Mutating a minibinder against a YrhB domain-containing protein

The target is a YrhB domain-containing protein from Nocardiopsis: MSQLDRESALAKAEEFLASESKEWKHKDIKIIHDKAFQHEGRLIAPYNTVSYLNTGKMEHGLVGNVPIEVDMETGECEFIDIMKVLDYRDMGYPI

The starting binder is: SSYYNPQLEFLKKVIKQLEKKYADNDDVQEVIEEMKELAKRLQQGDEDAEKHARELFFGHLEEIRRILQ

Co-folded model of the target and the binder:
Amino acid sequence: MSQLDRESALAKAEEFLASESKEWKHKDIKIIHDKAFQHEGRLIAPYNTVSYLNTGKMEHGLVGNVPIEVDMETGECEFIDIMKVLDYRDMGYPI
Amino acid sequence: SSYYNPQLEFLKKVIKQLEKKYADNDDVQEVIEEMKELAKRLQQGDEDAEKHARELFFGHLEEIRRILQ
């Protein structure tokens, strides 16, 4: 089996986030491991600010950011389409 | 602005992307104007907007999805 396991896919998402966020104004952004889920061969990894994760205060968190999708077969990462967030929410995923 | 507001950074980016993508859809543009109003309230430090920003944002996205079918 050449598929990534969950922890390997999360590591790919962390690497992708670190690379893509280099030019972002907010630097303390982390993958939310507890909310990551698998759907149809992809791991969906949401992220937010450390301040939001530590405090729960929405005014400290990002709004409008889109999760990272990791292809479990290839390890390729990308940001998902914003409308897919709505689809995952309809499915009951914690996104 | 004088302070970095993480709620605004991505919201403004999404607004620009949606505005460009759906430039020819007047109904979507009306919803985008509502999203711009949310961004304006966040810029002003409106406490209710800050507390409900995620809920309001997704409500606007739901309306756009409904328009697009």

All structures and binding outcomes here are computed predictions, not measurements.

In which direction does E50K+L61P push predicted binding? In the binder's third helix, E50 rests against target E59, and L61 against target I82 and L86. Binding is predicted to fall sharply from the starting design, which remains the current lead. No reliable bound arrangement emerges. Proline probably disrupts the helix, though the lysine may contribute.

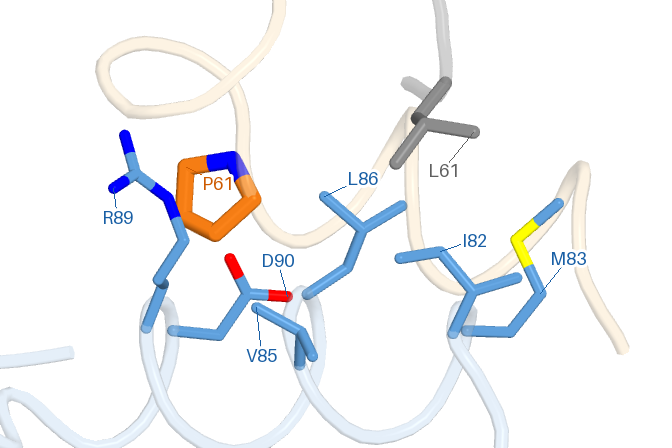
L61P is overlaid on the starting pose near target I82 and L86, with the old side chain gray, the new one orange and target residues blue. Here and below, any dashes link polar atoms that lie close in one sampled model; some don't hold up in repeat predictions, and the text doesn't count them.

Is F10Q+E50M predicted to outperform the current lead? F10, in the first helix, touches target W24, L62, G64 and N65, while E50 meets target E59. Yes, and both mutations carry forward. Q10 keeps W24 and N65, M50 keeps E59, and binder E9 now engages target W24 and K25. Methionine may help by removing a negative charge beside E59, but neither mutation is tested alone.

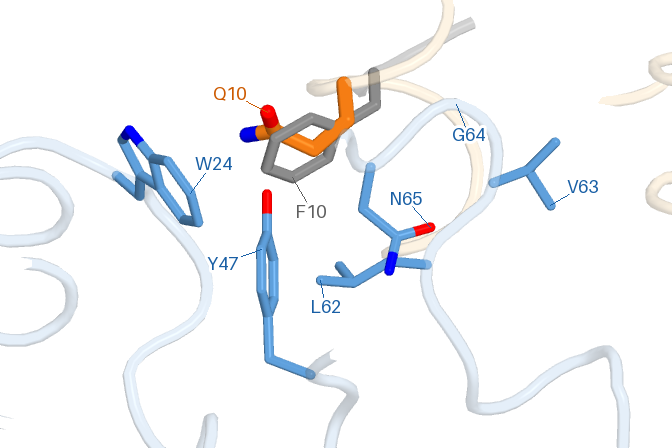
F10Q is shown with target W24, L62, G64 and N65.

Does P6Y+R65I weaken predicted binding? The binder's loop residue P6 touches target H60, while R65, in the third helix, lies against target M83 and L86 and forms salt bridges with D87 and D90. Yes, severely, and the model cannot place the variant with confidence. Isoleucine cannot pair with the aspartates, and tyrosine may crowd the loop.

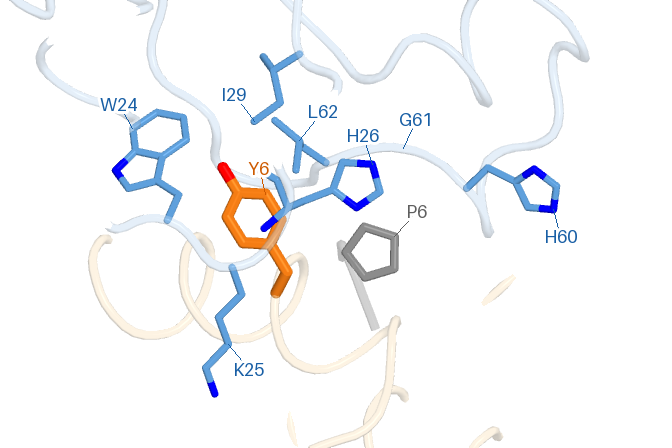
P6Y is overlaid on the earlier pose near target H26 and H60.

Where does E9Q+R54I land relative to the current lead? Binder E9 touches target W24 and K25, hydrogen-bonding to the K25 backbone. In the third helix, R54 touches target M58, hydrogen-bonds to the I95 backbone and sits near the like-charged R89. The variant's predicted binding is below the lead's. Q9 retains the glutamate's contacts, while I54 keeps only M58. Losing the negative charge near K25 could matter, as could isoleucine's branched shape.

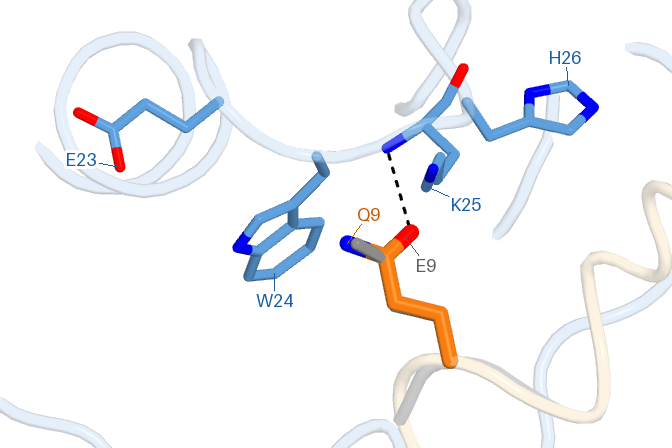
E9Q is shown with target W24 and K25.

Would M50A+R54Y be expected to loosen the binder's grip? M50 leans on target E59, and R54 on target M58, with its hydrogen bond to I95. No, the predicted grip is about the same, and the lead stands. A50 only grazes the target, and Y54 keeps M58 without the bond. Neither long side chain seems essential, although relief from repulsion by target R89 could mask a loss.

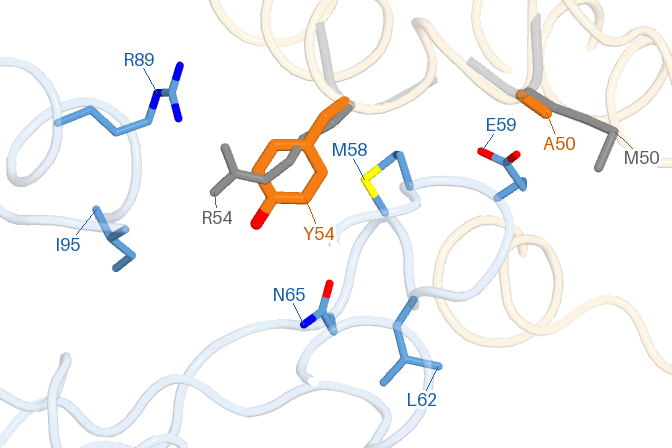
R54Y and M50A are shown with target M58, E59, R89 and I95.

Should L11Y+L61H be a priority to make? Binder L11, in the first helix, shares a backbone hydrogen bond with target V63, and L61 nestles against target I82 and L86. No, predicted binding drops steeply. Y11 has no stable contact, and binder Y4, Q7 and E9 each lose an interaction. H61 still reaches both partners, but its polar ring probably suits them poorly, and the bulky tyrosine may unseat the first helix.

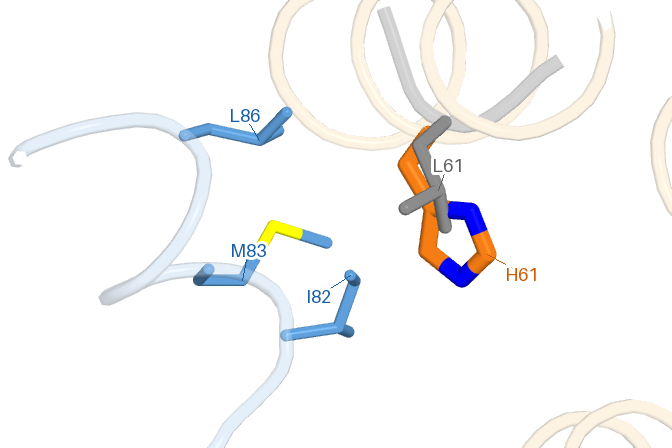
L61H is shown with target I82, M83 and L86.

Which way does F57L+I64E move predicted binding? In the third helix, F57 covers target V63, G64 and I82, while I64 brushes target M83. It moves far downward, with no dependable model of the complex. Leucine may underfill the space over the glycine, and glutamate brings charge to a greasy surface, so either could be responsible.

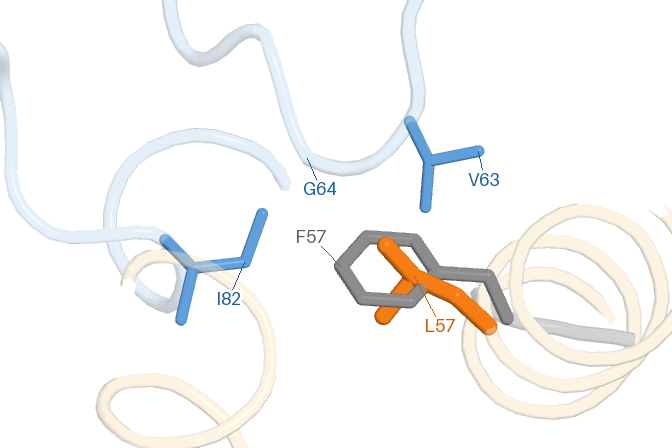
F57L is shown with target V63, G64 and I82.

Does K51R+R54N beat the current lead in predicted binding? Binder K51 skims target M58 and E59, while R54 contacts M58 and the I95 backbone. No, they are about level, and the lead is retained. R51 remains peripheral, and N54 keeps only M58. The I95 bond again looks dispensable, so its loss alone is unlikely to explain E9Q+R54I.

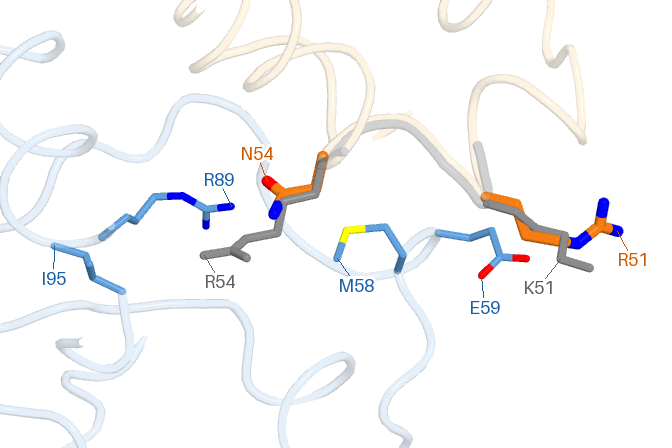
R54N and K51R are shown with target M58, E59, R89 and I95.

Is K13Y+R65Y expected to weaken binding? K13, in the first helix, hardly reaches target W24, while R65 touches target M83 and L86 and pairs with D87 and D90. Yes, predicted binding is much weaker. Y65 keeps L86 and hydrogen-bonds to D87, but both salt bridges vanish. Y13 makes no lasting contact, and binder E9 lets go of target W24 and K25. Together with P6Y+R65I, this suggests that position 65 needs its positive charge, though both designs carry a second mutation.

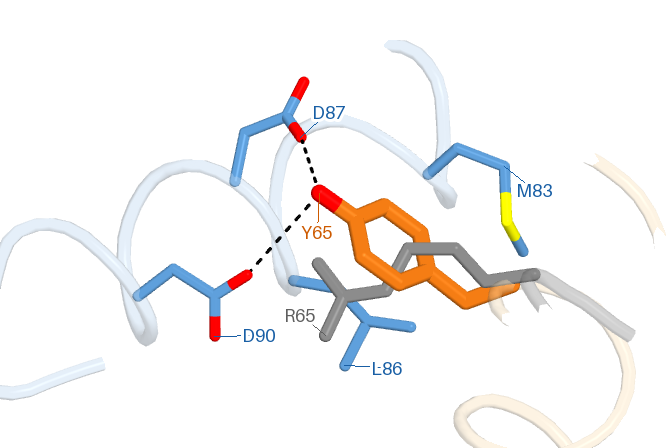
R65Y is shown with target M83, L86, D87 and D90.

How does L42I+K51A compare with the current lead? L42, in the second helix, has no consistent target contact, and K51 only skims target M58 and E59. Predicted binding rises, making this the new lead. I42 stays off the interface and A51 stays marginal, while binder L61 picks up target M83. These contacts do not clearly explain the gain.

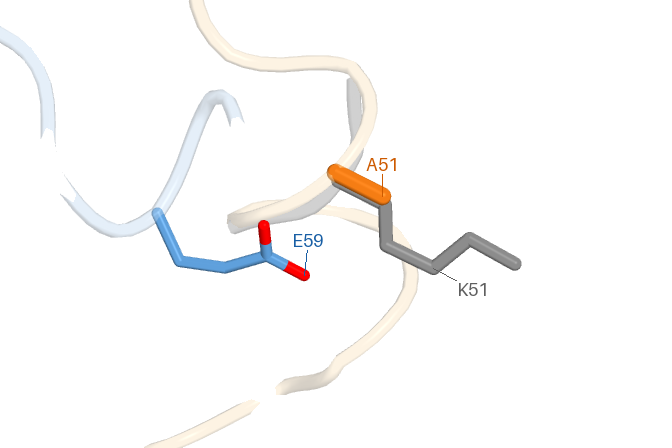
K51A is shown with target E59.

Would L18F+F58L cost the binder any predicted grip? L18, in the first helix, just reaches target I82 and M83, while F58, in the third, rests on target V85 and R89. No, the modelled grip tightens, and both mutations join the lead. F18 now sits firmly against I82 and M83, while L58 keeps only R89. Binder Q10 trades target L62 for G64, and K21 loses its salt bridge to target D81. The larger ring at 18 plausibly fills the hydrophobic patch better, though its effect is not isolated.

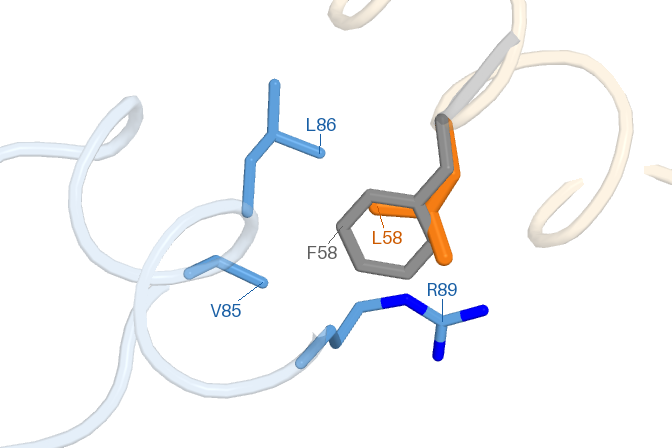
F58L is shown with target V85, L86 and R89.

Does N5S+R41K deserve priority? The binder's loop residue N5 grazes target E59, and R41, in the second helix, makes no regular contact. Not particularly, since predicted binding is about unchanged and the lead stays. S5 and K41 remain just as peripheral, which probably explains the indifference. Binder Y4 loses packing and a backbone hydrogen bond with target H26 at no evident cost.

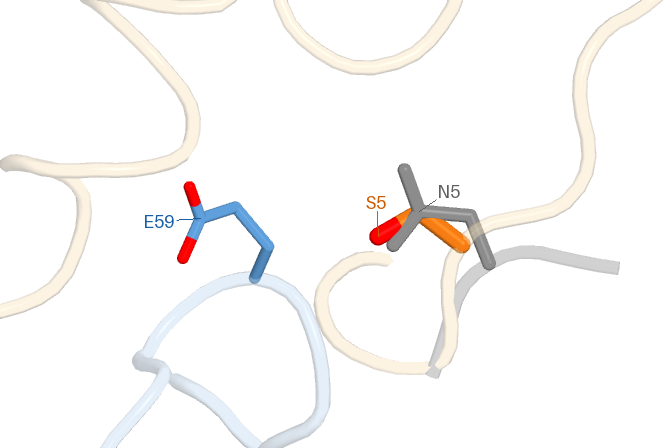
N5S is shown with target E59.

In which direction does N5S+H60L shift predicted binding? Binder N5 lies at the edge of target E59, and binder H60, in the third helix, has no persistent target partner. It stays roughly put, so neither mutation is kept. S5 still grazes E59, and L60 remains uninvolved, so its hydrophobicity presumably adds little. Binder L61 gains target M83, while binder E62 moves away from target L86 and D90.

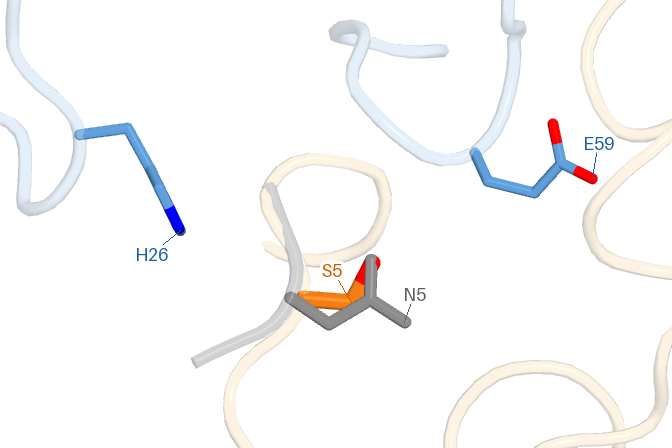
N5S is shown with target H26 and E59.

Is Y4D+K13S predicted to bind better than the current lead? Y4, in the binder's opening loop, lies against target K25 and H26 and hydrogen-bonds to H26, while K13 brushes target W24. No, the two are on par, and the lead holds. D4 scarcely reaches H26, and S13 has no settled contact. The tyrosine's interactions apparently contribute little, unless a negative charge near K25 compensates.

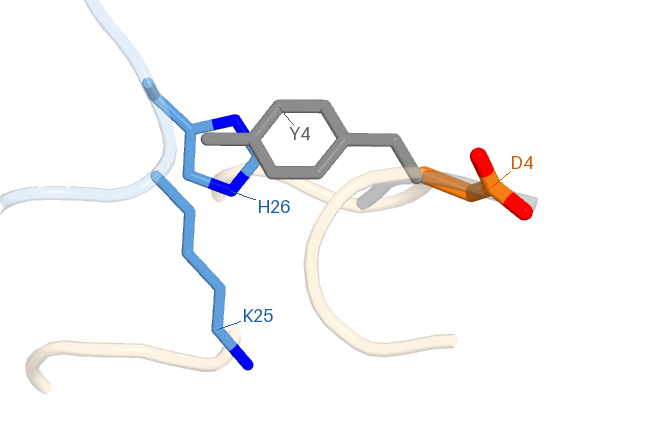
Y4D is shown with target K25 and H26.

Does N5E+Q10E reduce predicted binding? Binder N5 grazes target E59, and Q10 touches target W24, G64 and N65. Yes, it falls below the lead's. E5 loses contact, E10 keeps only G64, and binder Y4 and P6 slip from target H26 and H60, respectively. Target E59 may repel E5, and position 10 may prefer an uncharged side chain, as both phenylalanine and glutamine reach W24 and N65.

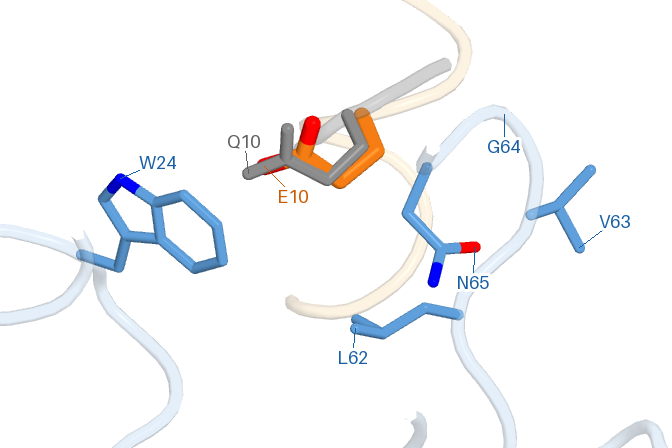
Q10E is shown with target W24, G64 and N65.

Where does L11F+L58P stand against the current lead? Binder L11 makes its backbone hydrogen bond to target V63, and L58 rests on target R89. It is predicted to fall far below, without a trustworthy bound structure. Proline probably distorts the third helix, and an aromatic ring at 11 again accompanies a large loss.

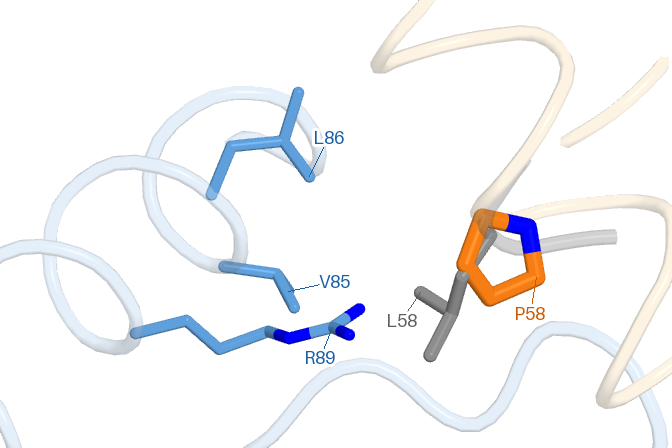
L58P is shown with target V85, L86 and R89.

The best design overall carries F10Q+L18F+L42I+E50M+K51A+F58L. It has a confidently modelled interface and is predicted to bind far better than the start.

Its sequence is: SSYYNPQLEQLKKVIKQFEKKYADNDDVQEVIEEMKELAKRIQQGDEDAMAHARELFLGHLEEIRRILQ

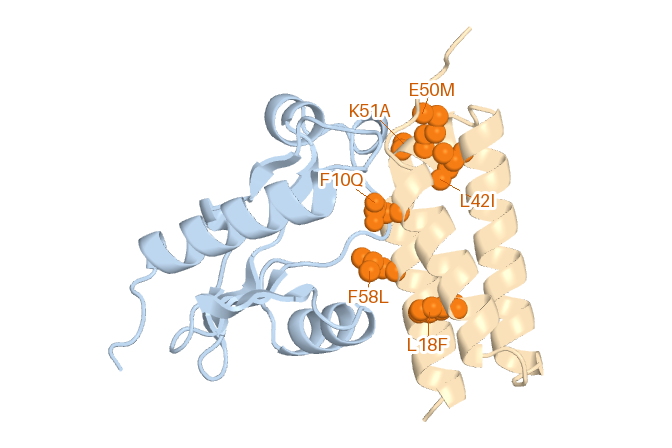
The final complex shows the target in pale blue, the binder in pale orange and the mutated side chains as orange spheres.

The predictions favor a hydrophobic binder face over target V63, G64, I82, M83 and L86, supplied by V14, F18, F57, L61 and I64. Beside it, they favor a positive residue at binder position 65 to meet target D87 and D90. In the first helix, they favor glutamate at 9 near target K25, neutral glutamine at 10 against target W24 and N65, and leucine at 11, whose backbone bonds to target V63. Binder positions 4, 41, 51, 54 and 60 appear more forgiving.

Because mutations come in pairs, these preferences are inferences. The predictions argue against proline in the third helix, aromatic rings at 11, polar or charged residues at 61 and 64, shrinking F57, glutamate at both 5 and 10, and giving up the charge of R65.